Mutating a minibinder against the Spo0A C-terminal domain

The target is a bacterial protein containing the C-terminal domain of sporulation initiation factor Spo0A.

Target sequence: MDKQTNIALRKTLDQIGASHSLKGYTYTIRAIEKCLDDRDALRCVMKEIYAKIAEENGTTASKVERNIRNLIEVTWINGNVNAINEIFGYTVSTKKGKPTNSEFIAVITDFVSLHGQEIESDSYKWRE

Starting 64-residue binder: MSFKEYIEAVAKKHGADPDDLEELAQFKGKIQEPENRTPEQKKGYELMMDARKAYREYKKEAAQ

All structures and outcomes here are computed predictions, and none has been tested by experiment.

Problem: Which direction does predicted binding move with G to E at position 29 of the binder?

Solution: Upward. This loop glycine has no lasting contact with the target, whereas glutamate hydrogen-bonds to target S19 and S21. Its carboxylate suits these serine hydroxyls, which probably explains the gain. This candidate becomes the reference, the design on which further mutations are made.

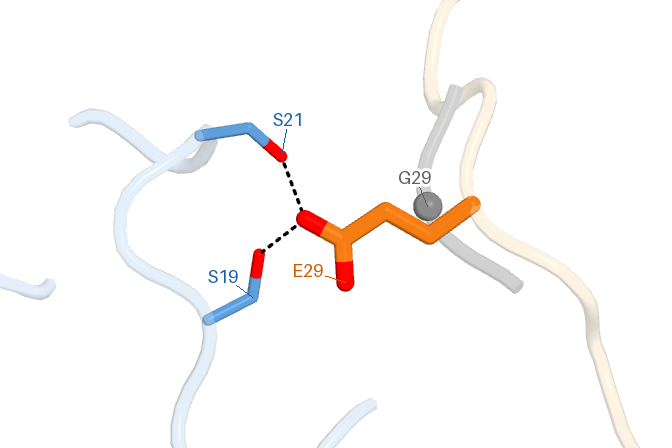
G to E at position 29 beside target S19 and S21, with the old side chain gray, the new one orange and target residues blue. Throughout, dashed lines are the polar contacts of just the one model drawn; some don't hold up in repeat predictions, and the text doesn't count them.

Problem: Does F to D at position 27 favour predicted binding or disfavour it?

Solution: Disfavours it strongly. The loop phenylalanine rests against target S19, L22 and V74. Aspartate keeps L22 and hydrogen-bonds to S19 and S21, but loses V74, while binder E29 gives up its bonds to those serines and binder E40 its salt bridge to target K98. In this setting, the two acids may compete for the serines. The reference stands.

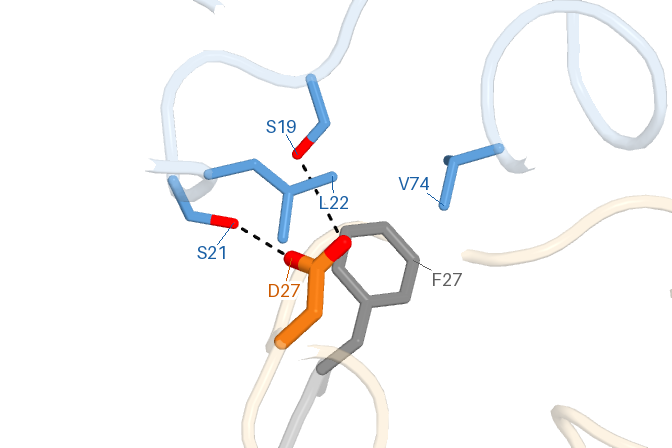
F to D at position 27, with target S19, S21, L22 and V74.

Problem: Is predicted binding preserved, improved, or reduced following L to V at position 24, E to I at 29 and Y to D at 45?

Solution: Greatly reduced, and the binder cannot be placed reliably. In the reference, L24 in the second helix leans on target N70, E29 bonds to the serines, and Y45 in the third helix grazes target I77. Isoleucine cannot make those bonds, but any of the three mutations could contribute. None is kept.

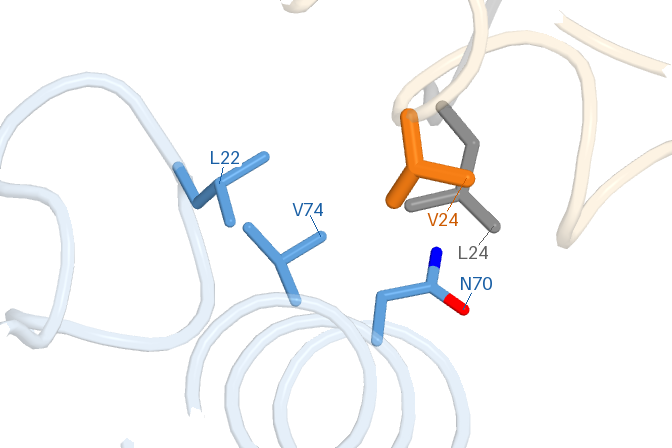
L to V at position 24, near target L22, N70 and V74.

Problem: Which way does modelled binding move with M to I at position 48?

Solution: Nowhere; it stays about flat. Methionine in the third helix sits against target V74, while isoleucine brushes E73, V74 and I77. One nonpolar contact seems to be traded for several faint ones. The reference keeps methionine.

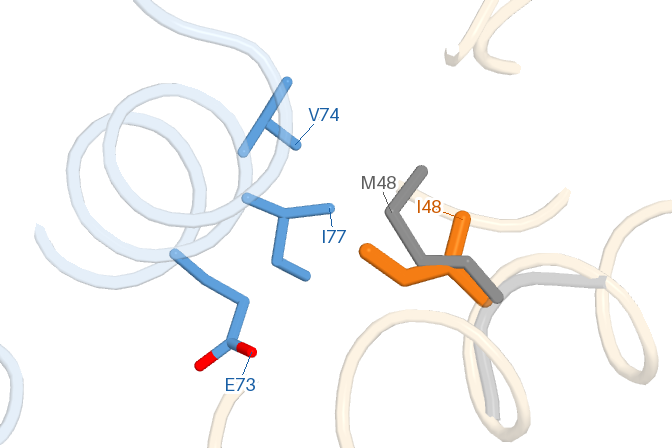
M to I at position 48, with target E73, V74 and I77.

Problem: Do E to Q at position 29, R to K at 37 and E to L at 40 favour predicted binding or disfavour it?

Solution: They disfavour it. Q29 bonds to target S19 but no longer S21. K37 retains arginine's hydrogen bond to the backbone of target I77 but loses its packing there. Uncharged L40 forfeits the salt bridge to target K98 and only skims K96 and K98. Each loss could matter, and the candidate is dropped.

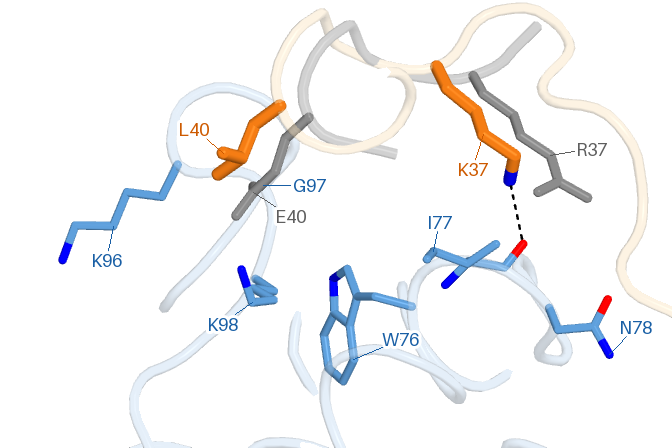
E to L at position 40 and R to K at 37, near target I77, K96 and K98.

Problem: Is computed binding preserved, improved, or reduced following E to A at position 23, E to D at 29 and T to V at 38?

Solution: Sharply reduced, with no dependable binding arrangement. E23, in the binder's second helix, touches target L22 and hydrogen-bonds to N67, N70 and the backbone of K23. Alanine cannot supply these side-chain bonds, making it a suspect, but the shorter acid at 29 and the change to T38, which contacts target T94, may also count. The reference is unchanged.

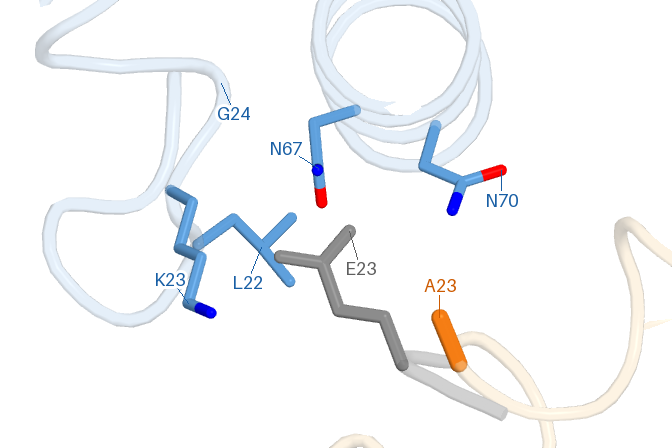
E to A at position 23, with target L22, K23, N67 and N70.

Problem: In which direction does K to R at position 4 move predicted binding?

Solution: Upward. Neither residue at this site in the first helix makes a steady contact with the target, so the contacts do not explain the gain. R4 joins E29 in the reference.

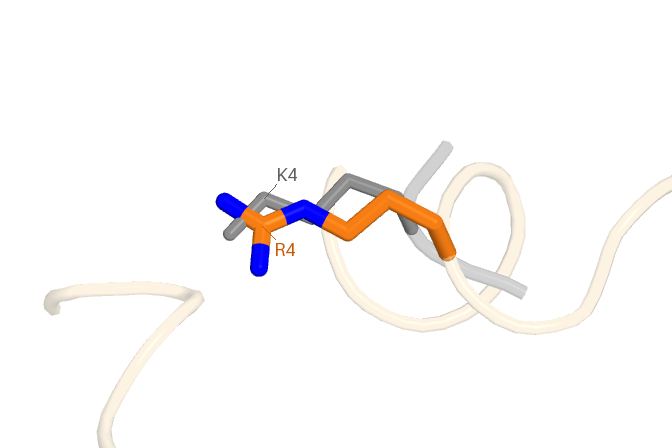
K to R at position 4, with no target residue near enough to draw.

Problem: Does E to P at position 33 favour modelled binding or disfavour it?

Solution: Disfavours it. Neither loop residue engages the target, leaving the contacts uninformative. Proline restricts the backbone and might disturb neighbours such as binder Q32, which bonds to target N78. Glutamate stays.

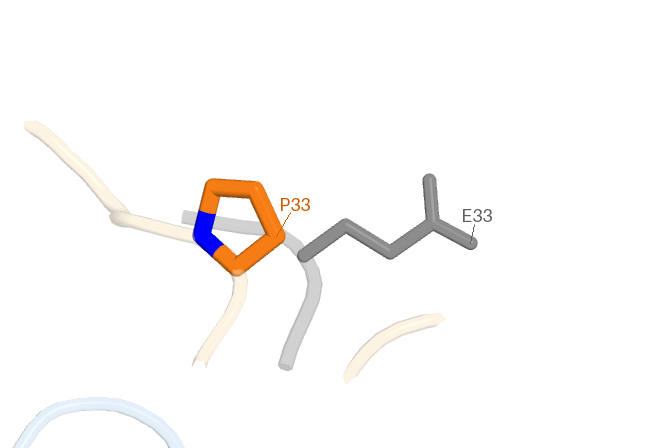
E to P at position 33, with no target residue close enough to show.

Problem: Is predicted binding preserved, improved, or reduced following E to K at position 23, K to R at 30 and T to I at 38?

Solution: Reduced by a wide margin, and the model finds no convincing complex. Binder K30 has a backbone hydrogen bond to target N78, and binder T38 only grazes T94. The likeliest trouble is at 23, where lysine cannot accept glutamate's hydrogen bonds, though this candidate does not isolate it. All three are discarded.

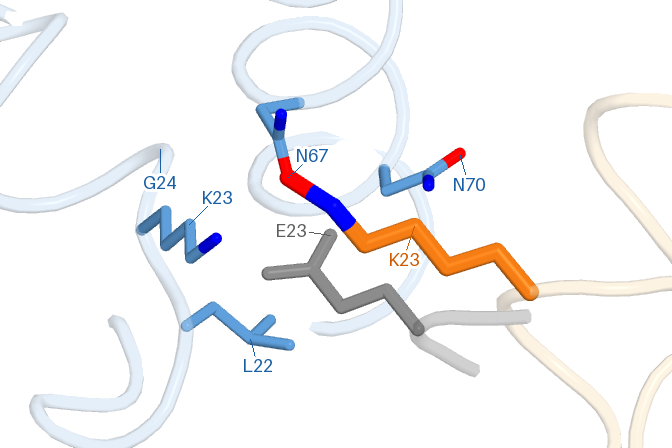
E to K at position 23, with target L22, K23, N67 and N70.

Problem: Which direction does computed binding take with E to A at position 29?

Solution: Downward. In the current reference E29 hydrogen-bonds to target S19, and alanine makes no lasting contact. Like the earlier comparison with glycine, this suggests the value of a polar group that reaches the serine. E29 remains.

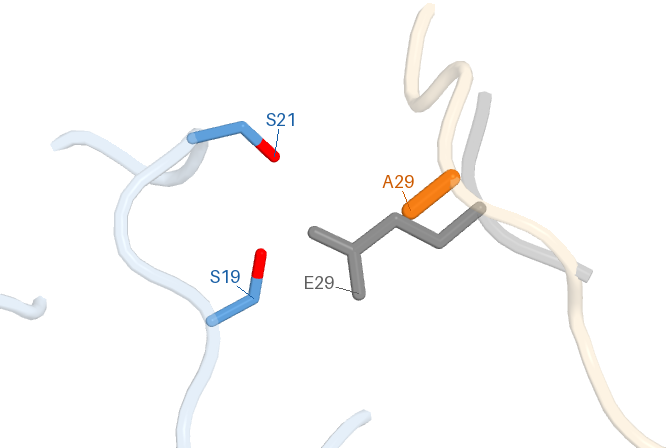
E to A at position 29, beside target S19 and S21.

Problem: Do N to E at position 36, G to S at 44 and R to Q at 52 favour predicted binding or disfavour it?

Solution: They favour it. In the third helix, G44 hardly meets target E73 and I77, whereas serine hydrogen-bonds to E73 and nestles against I77. Positions 36 and 52 have no steady target contact before or after, and binder Q41 loses its bond to the backbone of target W76. The new hydroxyl is a plausible cause, but is not tested alone. All three enter the reference.

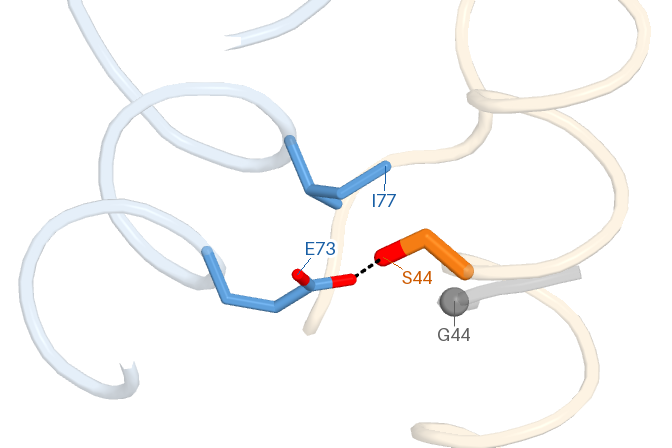
G to S at position 44, with target E73 and I77.

Problem: In this updated reference, is modelled binding preserved, improved, or reduced following F to D at position 27?

Solution: Greatly reduced, this time without a trustworthy placement. Removing the ring that covers target S19, L22 and V74 again appears costly when nothing else changes. The mutation is not adopted.

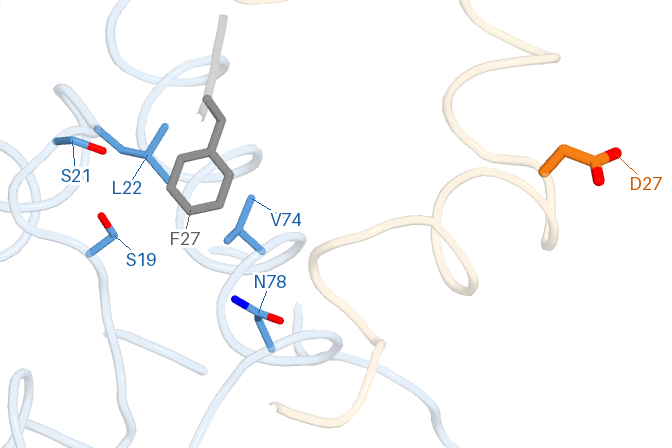
F to D at position 27, overlaid on the earlier design's pose, near target S19, S21, L22 and V74.

Problem: Which way does predicted binding move with F to D at position 27, E to L at 29 and Y to L at 45?

Solution: Steeply downward, and the binder sits differently. D27 holds none of phenylalanine's contacts. L29 leaves target S19 for V74 and I77, and L45 presses on I77, which tyrosine only brushed. These nonpolar contacts apparently fail to make up for the original arrangement. The reference holds.

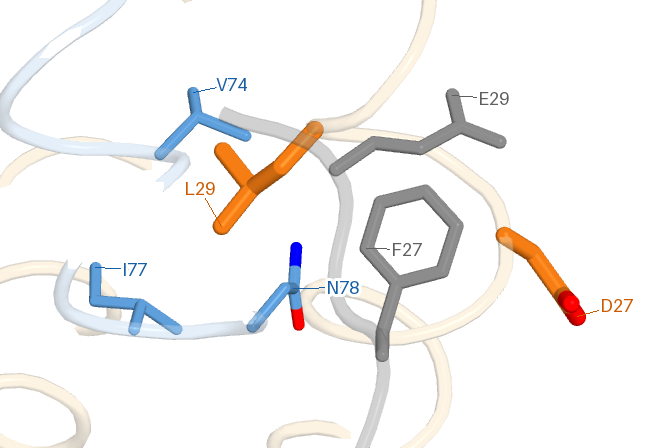
E to L at position 29 and F to D at 27, with the old binder overlaid on the new pose near target V74, I77 and N78.

Problem: Does L to S at position 24 favour computed binding or disfavour it?

Solution: Disfavours it heavily, leaving the binder's position uncertain. Leucine lies against target N70, and small, polar serine probably cannot fill that space or support the helix as well. The earlier candidate with valine here is consistent with a need for leucine's bulk. L24 stays.

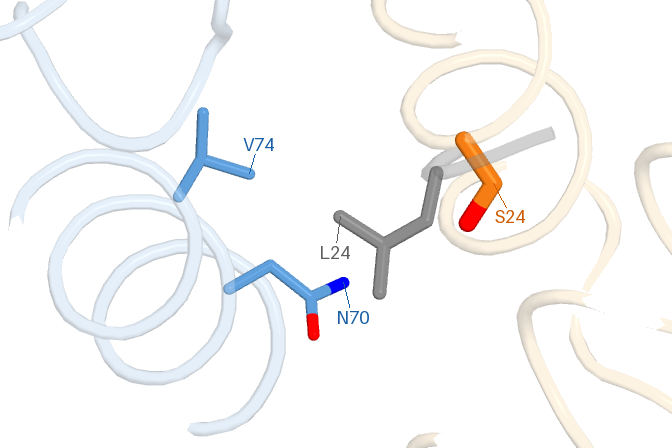
L to S at position 24, near target N70 and V74.

Problem: Is predicted binding preserved, improved, or reduced following E to D at position 23, P to F at 34 and Y to F at 45?

Solution: Much reduced, with no reliable complex. Binder P34 and Y45 touch target I77 only lightly. Aspartate keeps the charge of E23 but may be too short to bridge target K23, N67 and N70, although a bulky ring replacing the loop proline could also do harm. Nothing carries forward.

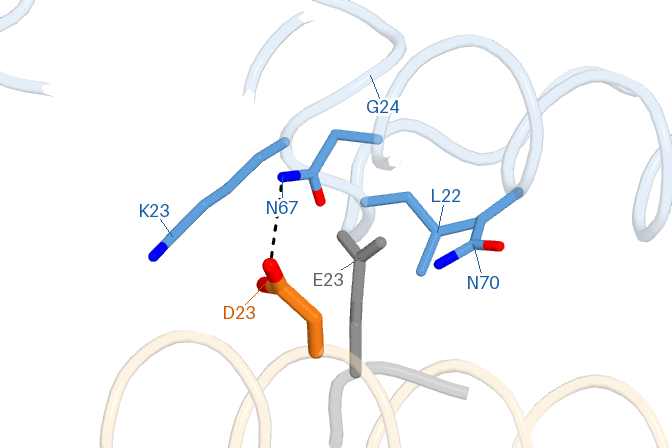
E to D at position 23, with target L22, K23, N67 and N70.

Problem: Which direction does modelled binding move with F to D at position 27, E to K at 35 and M to I at 48?

Solution: Upward. D27 gives up target S19 and V74, keeps L22 and hydrogen-bonds to S21. I48 lightly touches E73, V74 and I77, where methionine grazed V74, and position 35 still lacks a steady contact. Elsewhere, binder I31 gains contact with target N78, S44 settles against E73 and Q41 regains its bond to W76, while K30 loses its bond to N78.

Since D27 alone fares far worse in the same reference, K35, I48 or both evidently change its effect, though the contacts do not show how. This candidate becomes the reference.

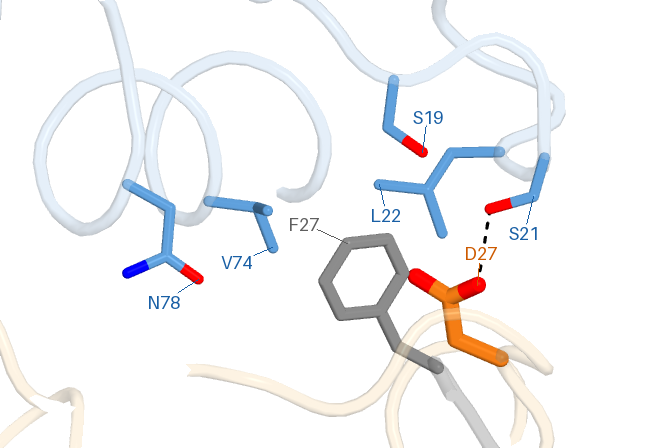
F to D at position 27, with target S19, S21, L22, V74 and N78.

Problem: Do D to Q at position 20, L to V at 24 and I to V at 31 favour predicted binding or disfavour it?

Solution: They strongly disfavour it, and no credible placement emerges. Binder D20 forms salt bridges with target R66 and R69, which neutral glutamine cannot. The valines shrink side chains that meet target N70 (from 24) and V74, I77 and N78 (from 31). These likely costs cannot be separated, and the candidate is set aside.

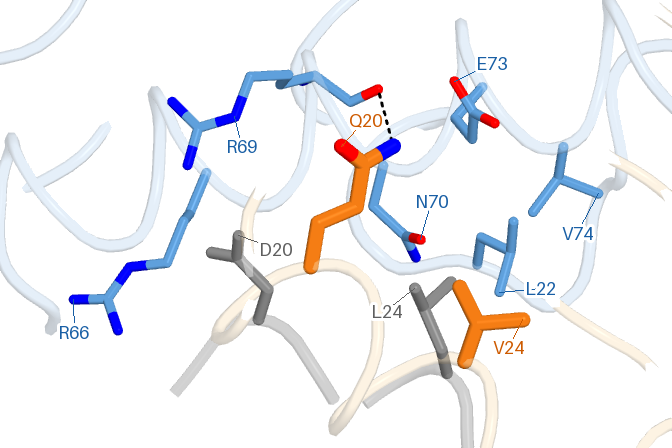
D to Q at position 20 and L to V at 24, near target R66, R69, N70 and V74.

Problem: Is computed binding preserved, improved, or reduced following K to F at position 30?

Solution: Reduced. The loop lysine skims target N78, whereas phenylalanine lies against V74, I77 and N78, and binder D27 and E29 gain bonds to target S19 and H20 respectively. However, binder I31 and P34 lose I77, and Q32 loses its backbone bond to N78. The ring seems to displace useful neighbours, so K30 stays.

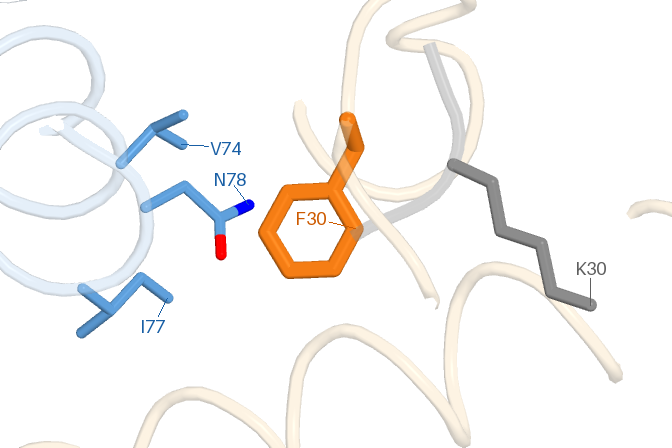
K to F at position 30, with target V74, I77 and N78.

The best design overall carries R4, D27, E29, K35, E36, S44, I48 and Q52. It is predicted to bind far better than the starting binder, with a confidently modelled interface.

Final sequence: MSFREYIEAVAKKHGADPDDLEELAQDKEKIQEPKERTPEQKKSYELIMDAQKAYREYKKEAAQ

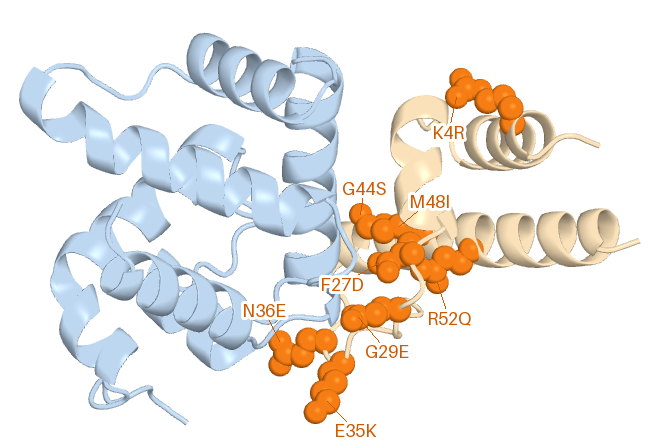
The final complex, with the target pale blue, the binder pale orange and side chains that differ from the start as orange spheres.

The predictions favour a binder whose second helix presents an acid at 20 to target R66 and R69, glutamate at 23 to N67, N70 and the K23 backbone, and leucine at 24 to N70. Of these, only L24 is tested alone. The following loop does well with glutamate at 29 reaching target S19. Position 27 suits phenylalanine against L22 and V74, with aspartate favoured only in the company of K35 and I48.

Along target E73 to N78, the preferred design offers nonpolar I31 and P34, hydrogen bonds from Q41 and the Q32 backbone, and a small hydroxyl at 44. The predictions argue against shrinking L24, replacing E23 or E29, and placing phenylalanine at 30 or proline at 33, and they suggest judging each new contact by what it costs its neighbours.